Engineer: This site on an ankyrin repeat-containing protein from Propionibacteriales mixes aspartates and glutamates with small residues and exposed tryptophans. How does a helical minibinder grip a surface whose charges are already well served by water?

The target is: MDSEELRRQVDAGNEDAADRLAALAVEQGDVDQLRELVDAGHDSAARRLTALAVERGDVDQLRWLVDAGHEHAADRLAQLAAERDDVEQLRWLVDAGNECAGAYLAHHH

The starting binder is: SSEEEEIEELKEEIEILIYELVDLNKKGRKRARRILKAIKKRTSPESLERILKHIVRQLEASKKREERREEEEERR

This is the structural model for those sequences.
Amino acid sequence: MDSEELRRQVDAGNEDAADRLAALAVEQGDVDQLRELVDAGHDSAARRLTALAVERGDVDQLRWLVDAGHEHAADRLAQLAAERDDVEQLRWLVDAGNECAGAYLAHHH
Amino acid sequence: SSEEEEIEELKEEIEILIYELVDLNKKGRKRARRILKAIKKRTSPESLERILKHIVRQLEASKKREERREEEEERR
């Protein structure tokens, strides 16, 4: 099934098609498609975009996901920031309500 | 303080838009729950403004999906 047919099925509300389209987007590196699926409410796309952003160390994409309400992205961003001892990123996450970032700052700073 | 007032106003605006999102599509309730949880922990206007921008994008995505569906129906 090609991406045009998958998009039509996604628009018709097919969750399996949304996941397949998200998987294709990951394979193609199509971040814009993944963001569109996240904005449409497809949690499988949010999980895939989080994984891709972590693999690439893409802090801006992880921040985008945090502001979209995805707590797992906040936890992954906190882990990345802790590895880098990135205090500004950890404080950004505390302001966003992330407990992992707060715990790290309390024990190490 | 004026910052506390701004925070409350942004939370109220976010809640209004969340109800709009719930009315538009089946995924709205799950997204609303996620956002309502997030705003409880935000302590600055800037972080709430970022959430507000995401809700606006989600509403726009719902509108685009409806527009594409209507175009498909017109081609019948």

Analyst: Its side chains must repay the cost of displacing that water. All structures and outcomes here are a model's predictions, not measurements.

Engineer: Each variant mutates the parent, the best binder so far. Following K27L and R65L, how does binding compare?

Analyst: It is predicted to be far worse. The binder's loop residue 27 loses its salt bridge to target Glu15 and its packing on Gly41 and His42. Leu65, in helix 3, still touches target Asp11, but neither leucine can complement an acid's charge.

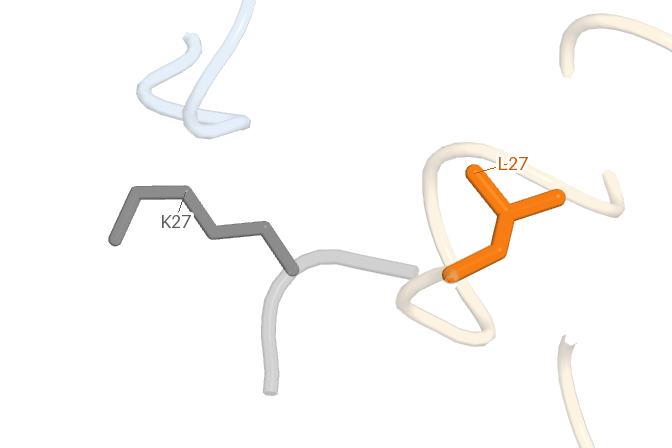
K27L, with no target residue near enough to draw; close-ups show old side chains gray, new ones orange and target residues blue. These views use one predicted model apiece and draw its polar contacts as dashes; the description keeps to bonds found in a majority of the models.

Engineer: Do R50Q and E72K undermine the parent?

Analyst: Yes, severely, in the model. Binder Arg50, in helix 3, packs on target Trp92 and Asp67 and pairs with that acid; neutral glutamine only grazes Asp67. Position 72 makes little contact either way, so I suspect the lost arginine.

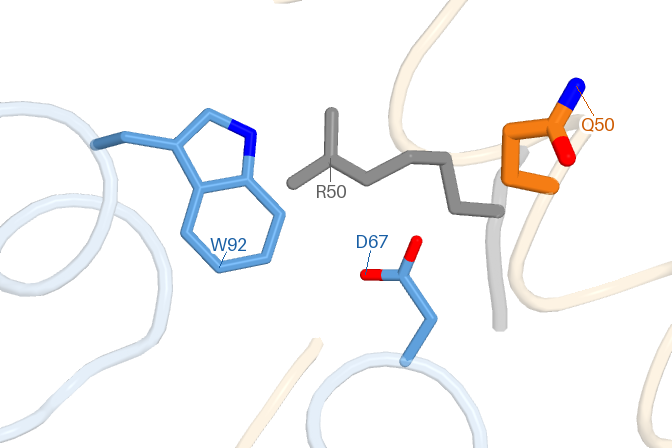
R50Q with target Asp67 and Trp92.

Engineer: Good or bad for binding: K30R with R42W?

Analyst: Very bad, by prediction. In the binder's loop, Trp42 keeps contact with target Ala96 but loses the Asp67 salt bridge and the hydrogen bond to Val66's backbone. Arg30, in helix 2, loses lysine's pairing with target Asp43, and the pose shifts.

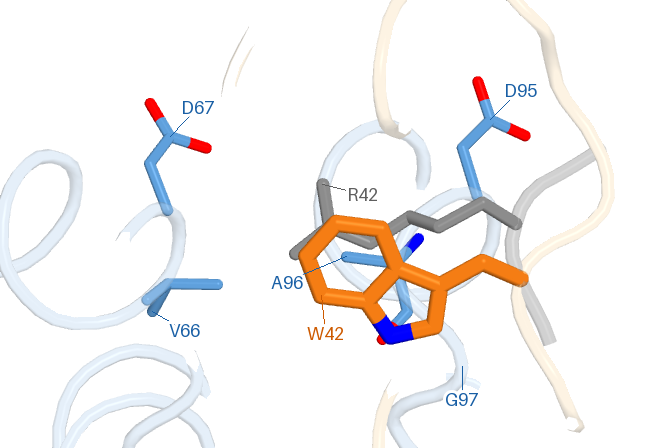
R42W with target Val66, Asp67 and Ala96.

Engineer: Tell me if R42V with I51R compromises binding.

Analyst: It doesn't; predicted binding strengthens, making this the parent. Binder Val42 keeps only the packing on target Ala96. Arg51, in helix 3, packs on target Asp67, which isoleucine hardly reached, and hydrogen-bonds to Ala96's backbone. One arginine seems to take over from the other.

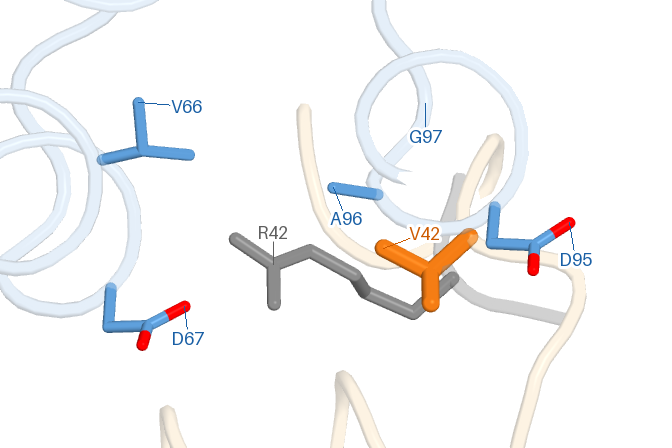
R42V with target Val66, Asp67 and Ala96.

Engineer: True or false: K41P with V42I would outperform this parent.

Analyst: False, it is expected to underperform badly. Binder Lys41 loses its Glu99 salt bridge and Gly97 packing on the target. The binder docks differently, with residue 42 moving from target Ala96 to Asp11. Proline may distort the end of helix 2.

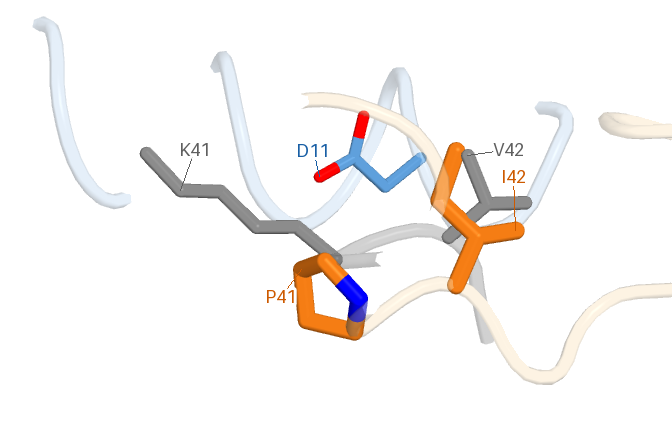
K41P and V42I with target Asp11, the old binder laid onto the new pose.

Engineer: Do R50G and R65G tend to improve or spoil binding?

Analyst: They spoil predicted binding considerably. The binder gives up its hold on target Asp67 and Trp92 at position 50, and on Asp11 at 65. Glycines may also loosen helix 3.

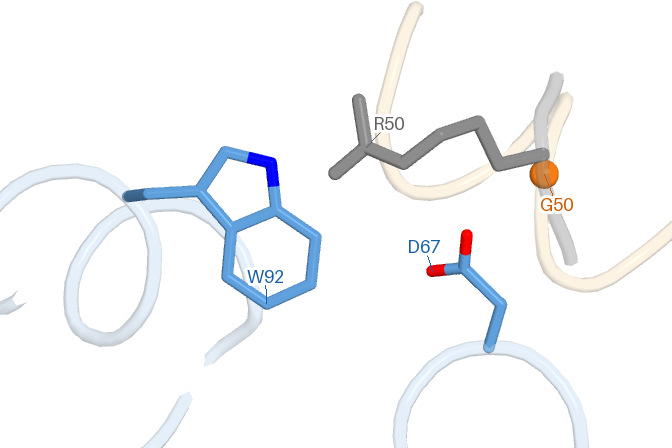
R50G with target Asp67 and Trp92.

Engineer: How does the binder fare following H54D and Q58R?

Analyst: Far worse, as modelled. In helix 3, His54 rests on target Trp64, Asp67 and Ala68; aspartate loses all that, perhaps repelled by nearby acids. Arg58 turns packing on target Asp39 into a salt bridge, but the pose shifts.

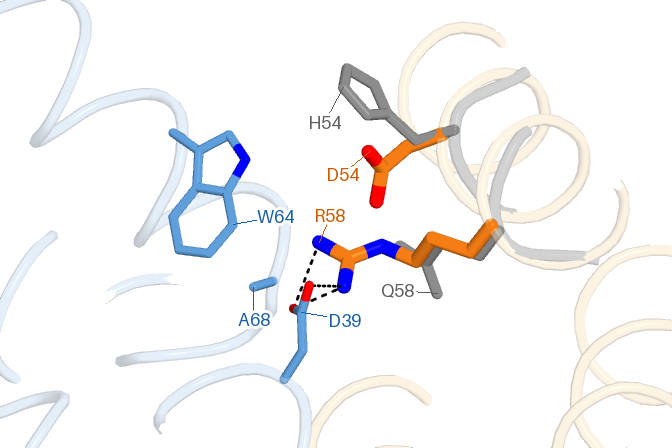
H54D and Q58R with target Asp39, Trp64 and Ala68.

Engineer: Does R50Q with R68Y undermine binding?

Analyst: Yes, the prediction is weaker. Binder Gln50 touches target Asp67 without the salt bridge or Trp92 contact. Further along helix 3, Tyr68 escapes the like charge of target Arg7 but trades an Asp11 salt bridge for packing on Ala12.

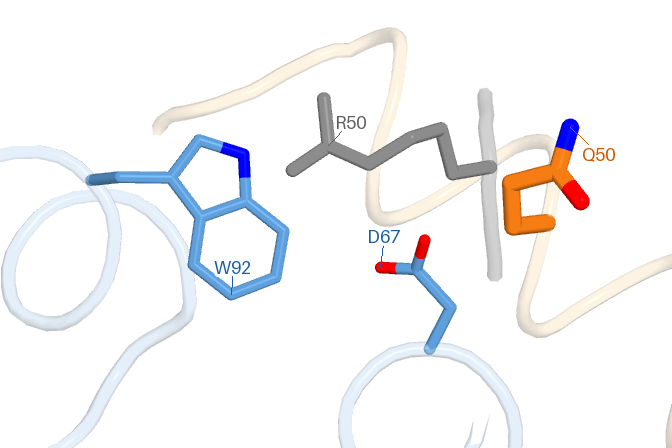
R50Q with target Asp67 and Trp92.

Engineer: E9I and Q58T: good or bad?

Analyst: Bad, the model suggests. Binder position 9, in helix 1, has no lasting target contact before or after. Thr58 scarcely reaches target Asp39, where glutamine packed, though an effect of either mutation on folding remains possible.

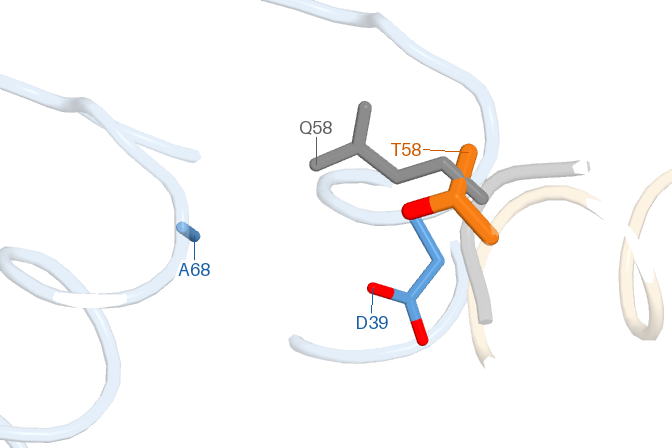
Q58T with target Asp39 and Ala68.

Engineer: Is binding compromised by R50Q with Q58S?

Analyst: Yes, heavily, by prediction. Binder Gln50 again lacks the pairing with target Asp67 and the Trp92 packing. Ser58 swaps packing on target Asp39 for a hydrogen bond to its backbone, apparently too little compensation.

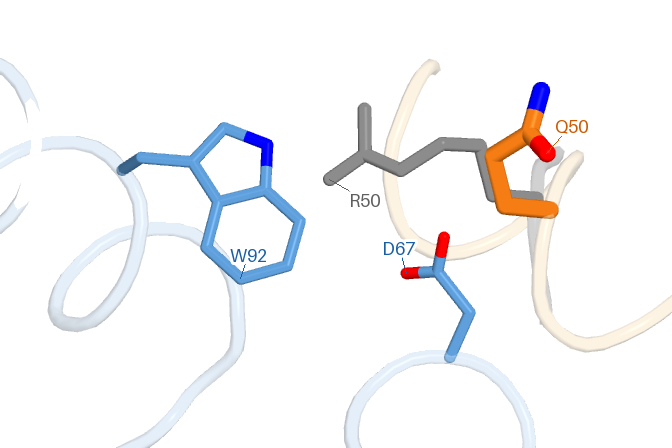
R50Q with target Asp67 and Trp92.

Engineer: True or false: R50N with H54D would beat the parent.

Analyst: False, it is predicted to fall far short. Both binder positions still touch target Asp67, but Asn50 loses the salt bridge and Trp92, while Asp54 loses Trp64 and puts negative charge near Asp39.

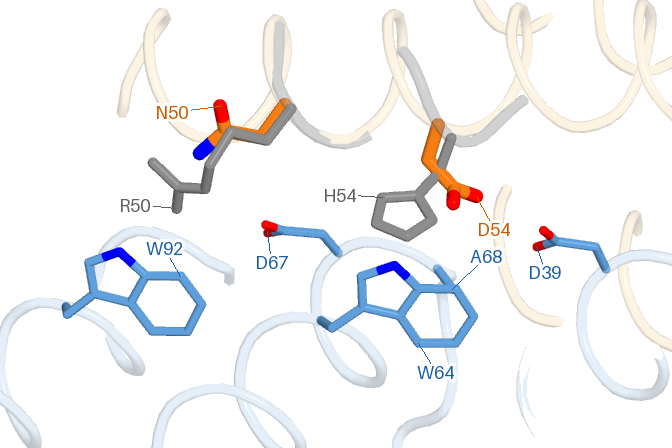
R50N and H54D with target Asp39, Trp64, Asp67 and Trp92.

Engineer: Would R50N with R68N improve or spoil things?

Analyst: It tends to spoil modelled binding. The binder's salt bridges become neutral hydrogen bonds, Asn50 to target Asp67 and Asn68 to Asp11's backbone. Trp92 packing goes too, suggesting that polarity alone cannot replace arginine's charge and reach.

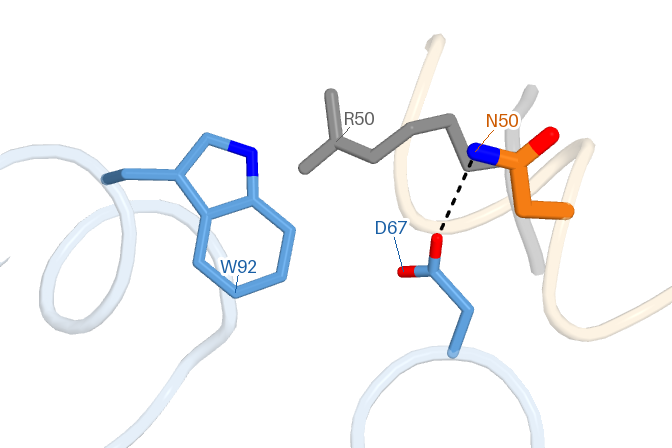
R50N with target Asp67 and Trp92.

Engineer: Following S44H and R51W, how does it compare?

Analyst: Much worse, with no reliable predicted pose, so the new contacts are unknown. In the parent, loop residue Ser44 packs on target Asp95, and Arg51 engages Asp67 and Ala96. Bulky rings may not fit there.

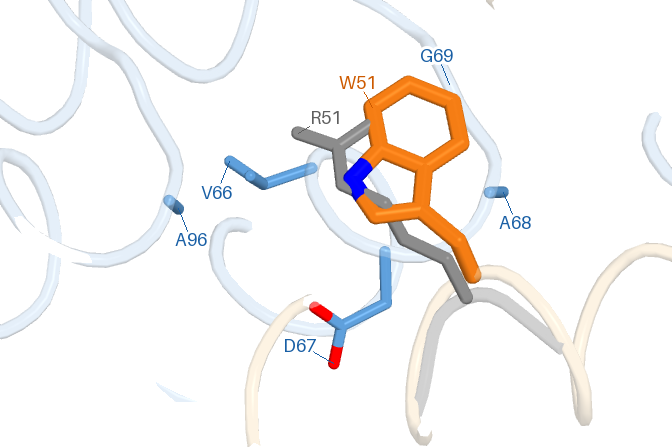
R51W with target Asp67 and Ala96, the variant laid onto the parent's pose.

Engineer: Do R31K and R57K undermine what the parent does well?

Analyst: No, they build on it in the prediction, and this becomes the parent. In helix 2, Arg31 only brushed target Val38 and Gly41, whereas Lys31 pairs with Asp43. Lys57, in helix 3, keeps the salt bridge to target Asp39. Binder Ile35 and Ala61 also settle on target Gly69 and Ala40, so the gain may be shared.

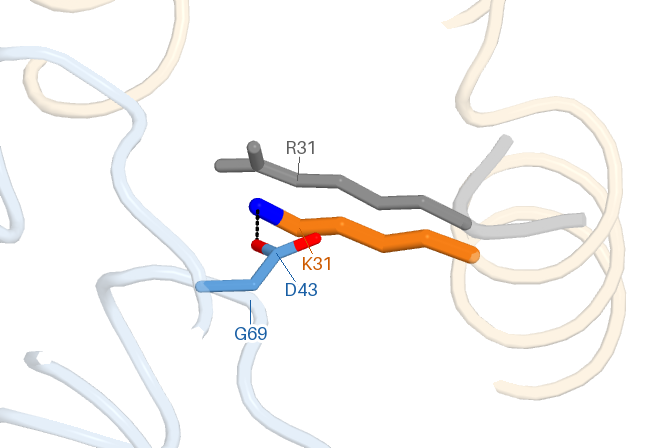
R31K with target Asp43 and Gly69.

Engineer: Good or bad: V42T plus Q58M?

Analyst: Very bad for computed binding. Polar Thr42 in the binder loses valine's packing on target Ala96. Met58 still packs on target Asp39 but cannot make glutamine's hydrogen bond to Ala68's backbone. The pose shifts, and binder Arg51 loses a salt bridge to target Glu71.

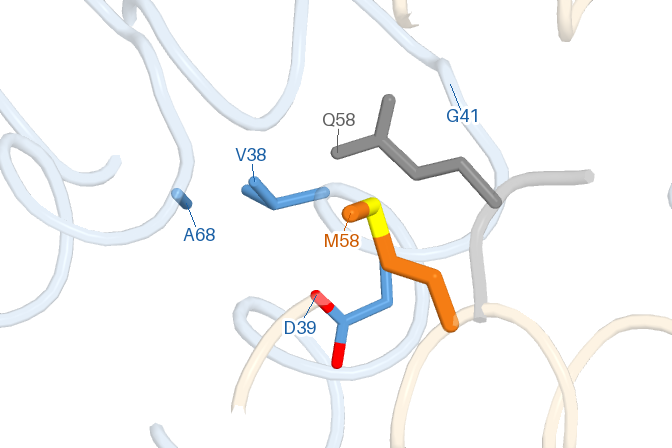
Q58M with target Asp39 and Ala68.

Engineer: Tell me whether S44A and S47P compromise binding.

Analyst: They don't; it is predicted to strengthen, giving a new parent. Binder Ala44 drops serine's contact with target Asp95, and position 47 only skims Asp95 and Ala96 either way, so local contacts don't explain the gain. Proline may stabilize the start of helix 3. Elsewhere, binder Arg34 gains a salt bridge to target Asp75.

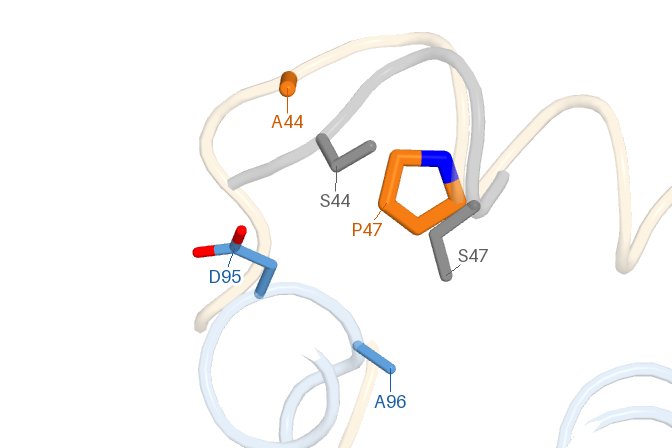
S44A and S47P with target Asp95 and Ala96.

Engineer: True or false: K37M with V42I would outperform that parent.

Analyst: False, the two roughly tie in the model, and the parent stays. Met37, in helix 2, loses the salt bridge to target Glu99, while Ile42 packs on Ala96 as valine does. That bridge may be dispensable, unless isoleucine offsets its loss.

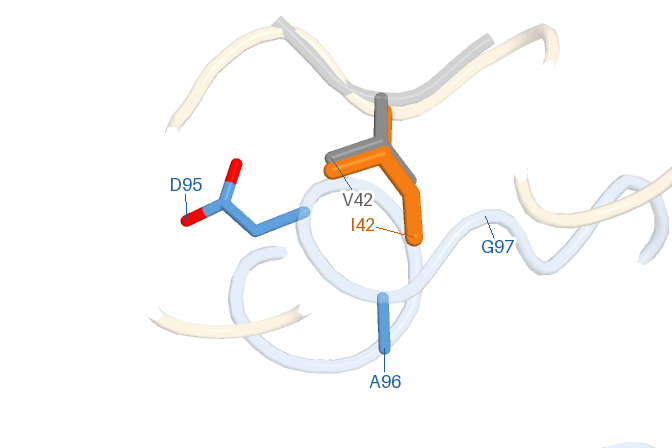
V42I with target Asp95, Ala96 and Gly97.

Engineer: Which design is best overall?

Analyst: The one carrying R31K, R42V, S44A, S47P, I51R and R57K. It is predicted to bind far better than the start, with a confidently modelled interface.

Its sequence is: SSEEEEIEELKEEIEILIYELVDLNKKGRKKARRILKAIKKVTAPEPLERRLKHIVKQLEASKKREERREEEEERR

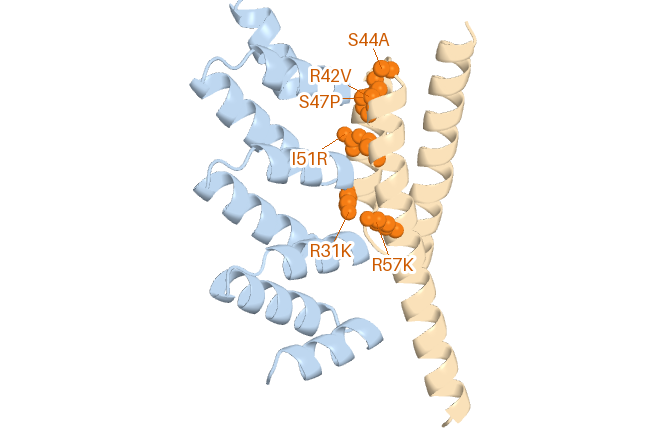
The final complex, with the target pale blue, the binder pale orange and changed side chains as orange spheres.

Engineer: What does this target want from a binder?

Analyst: The predictions favor long, positive side chains facing its acids. On helix 3, binder Arg50 meets target Asp67 and Trp92, Arg51 meets Asp67 and Glu71, Lys57 meets Asp39, and Arg65 and Arg68 meet Asp11. Binder Lys27, Lys31, Arg34 and Lys41 pair with target Glu15, Asp43, Asp75 and Glu99, respectively.

Between the charges, they favor binder His54 against target Trp64, Gln58 donating a hydrogen bond to Ala68's backbone, and valine or isoleucine at 42 against Ala96. Alanine at 44 and proline at 47 help together.

Mutations come in pairs, so individual blame is inferred, but the predictions discourage shortening or neutralizing Arg50, replacing Gln58, and placing aspartate at 54, proline at 41, or tryptophan at 42 or 51.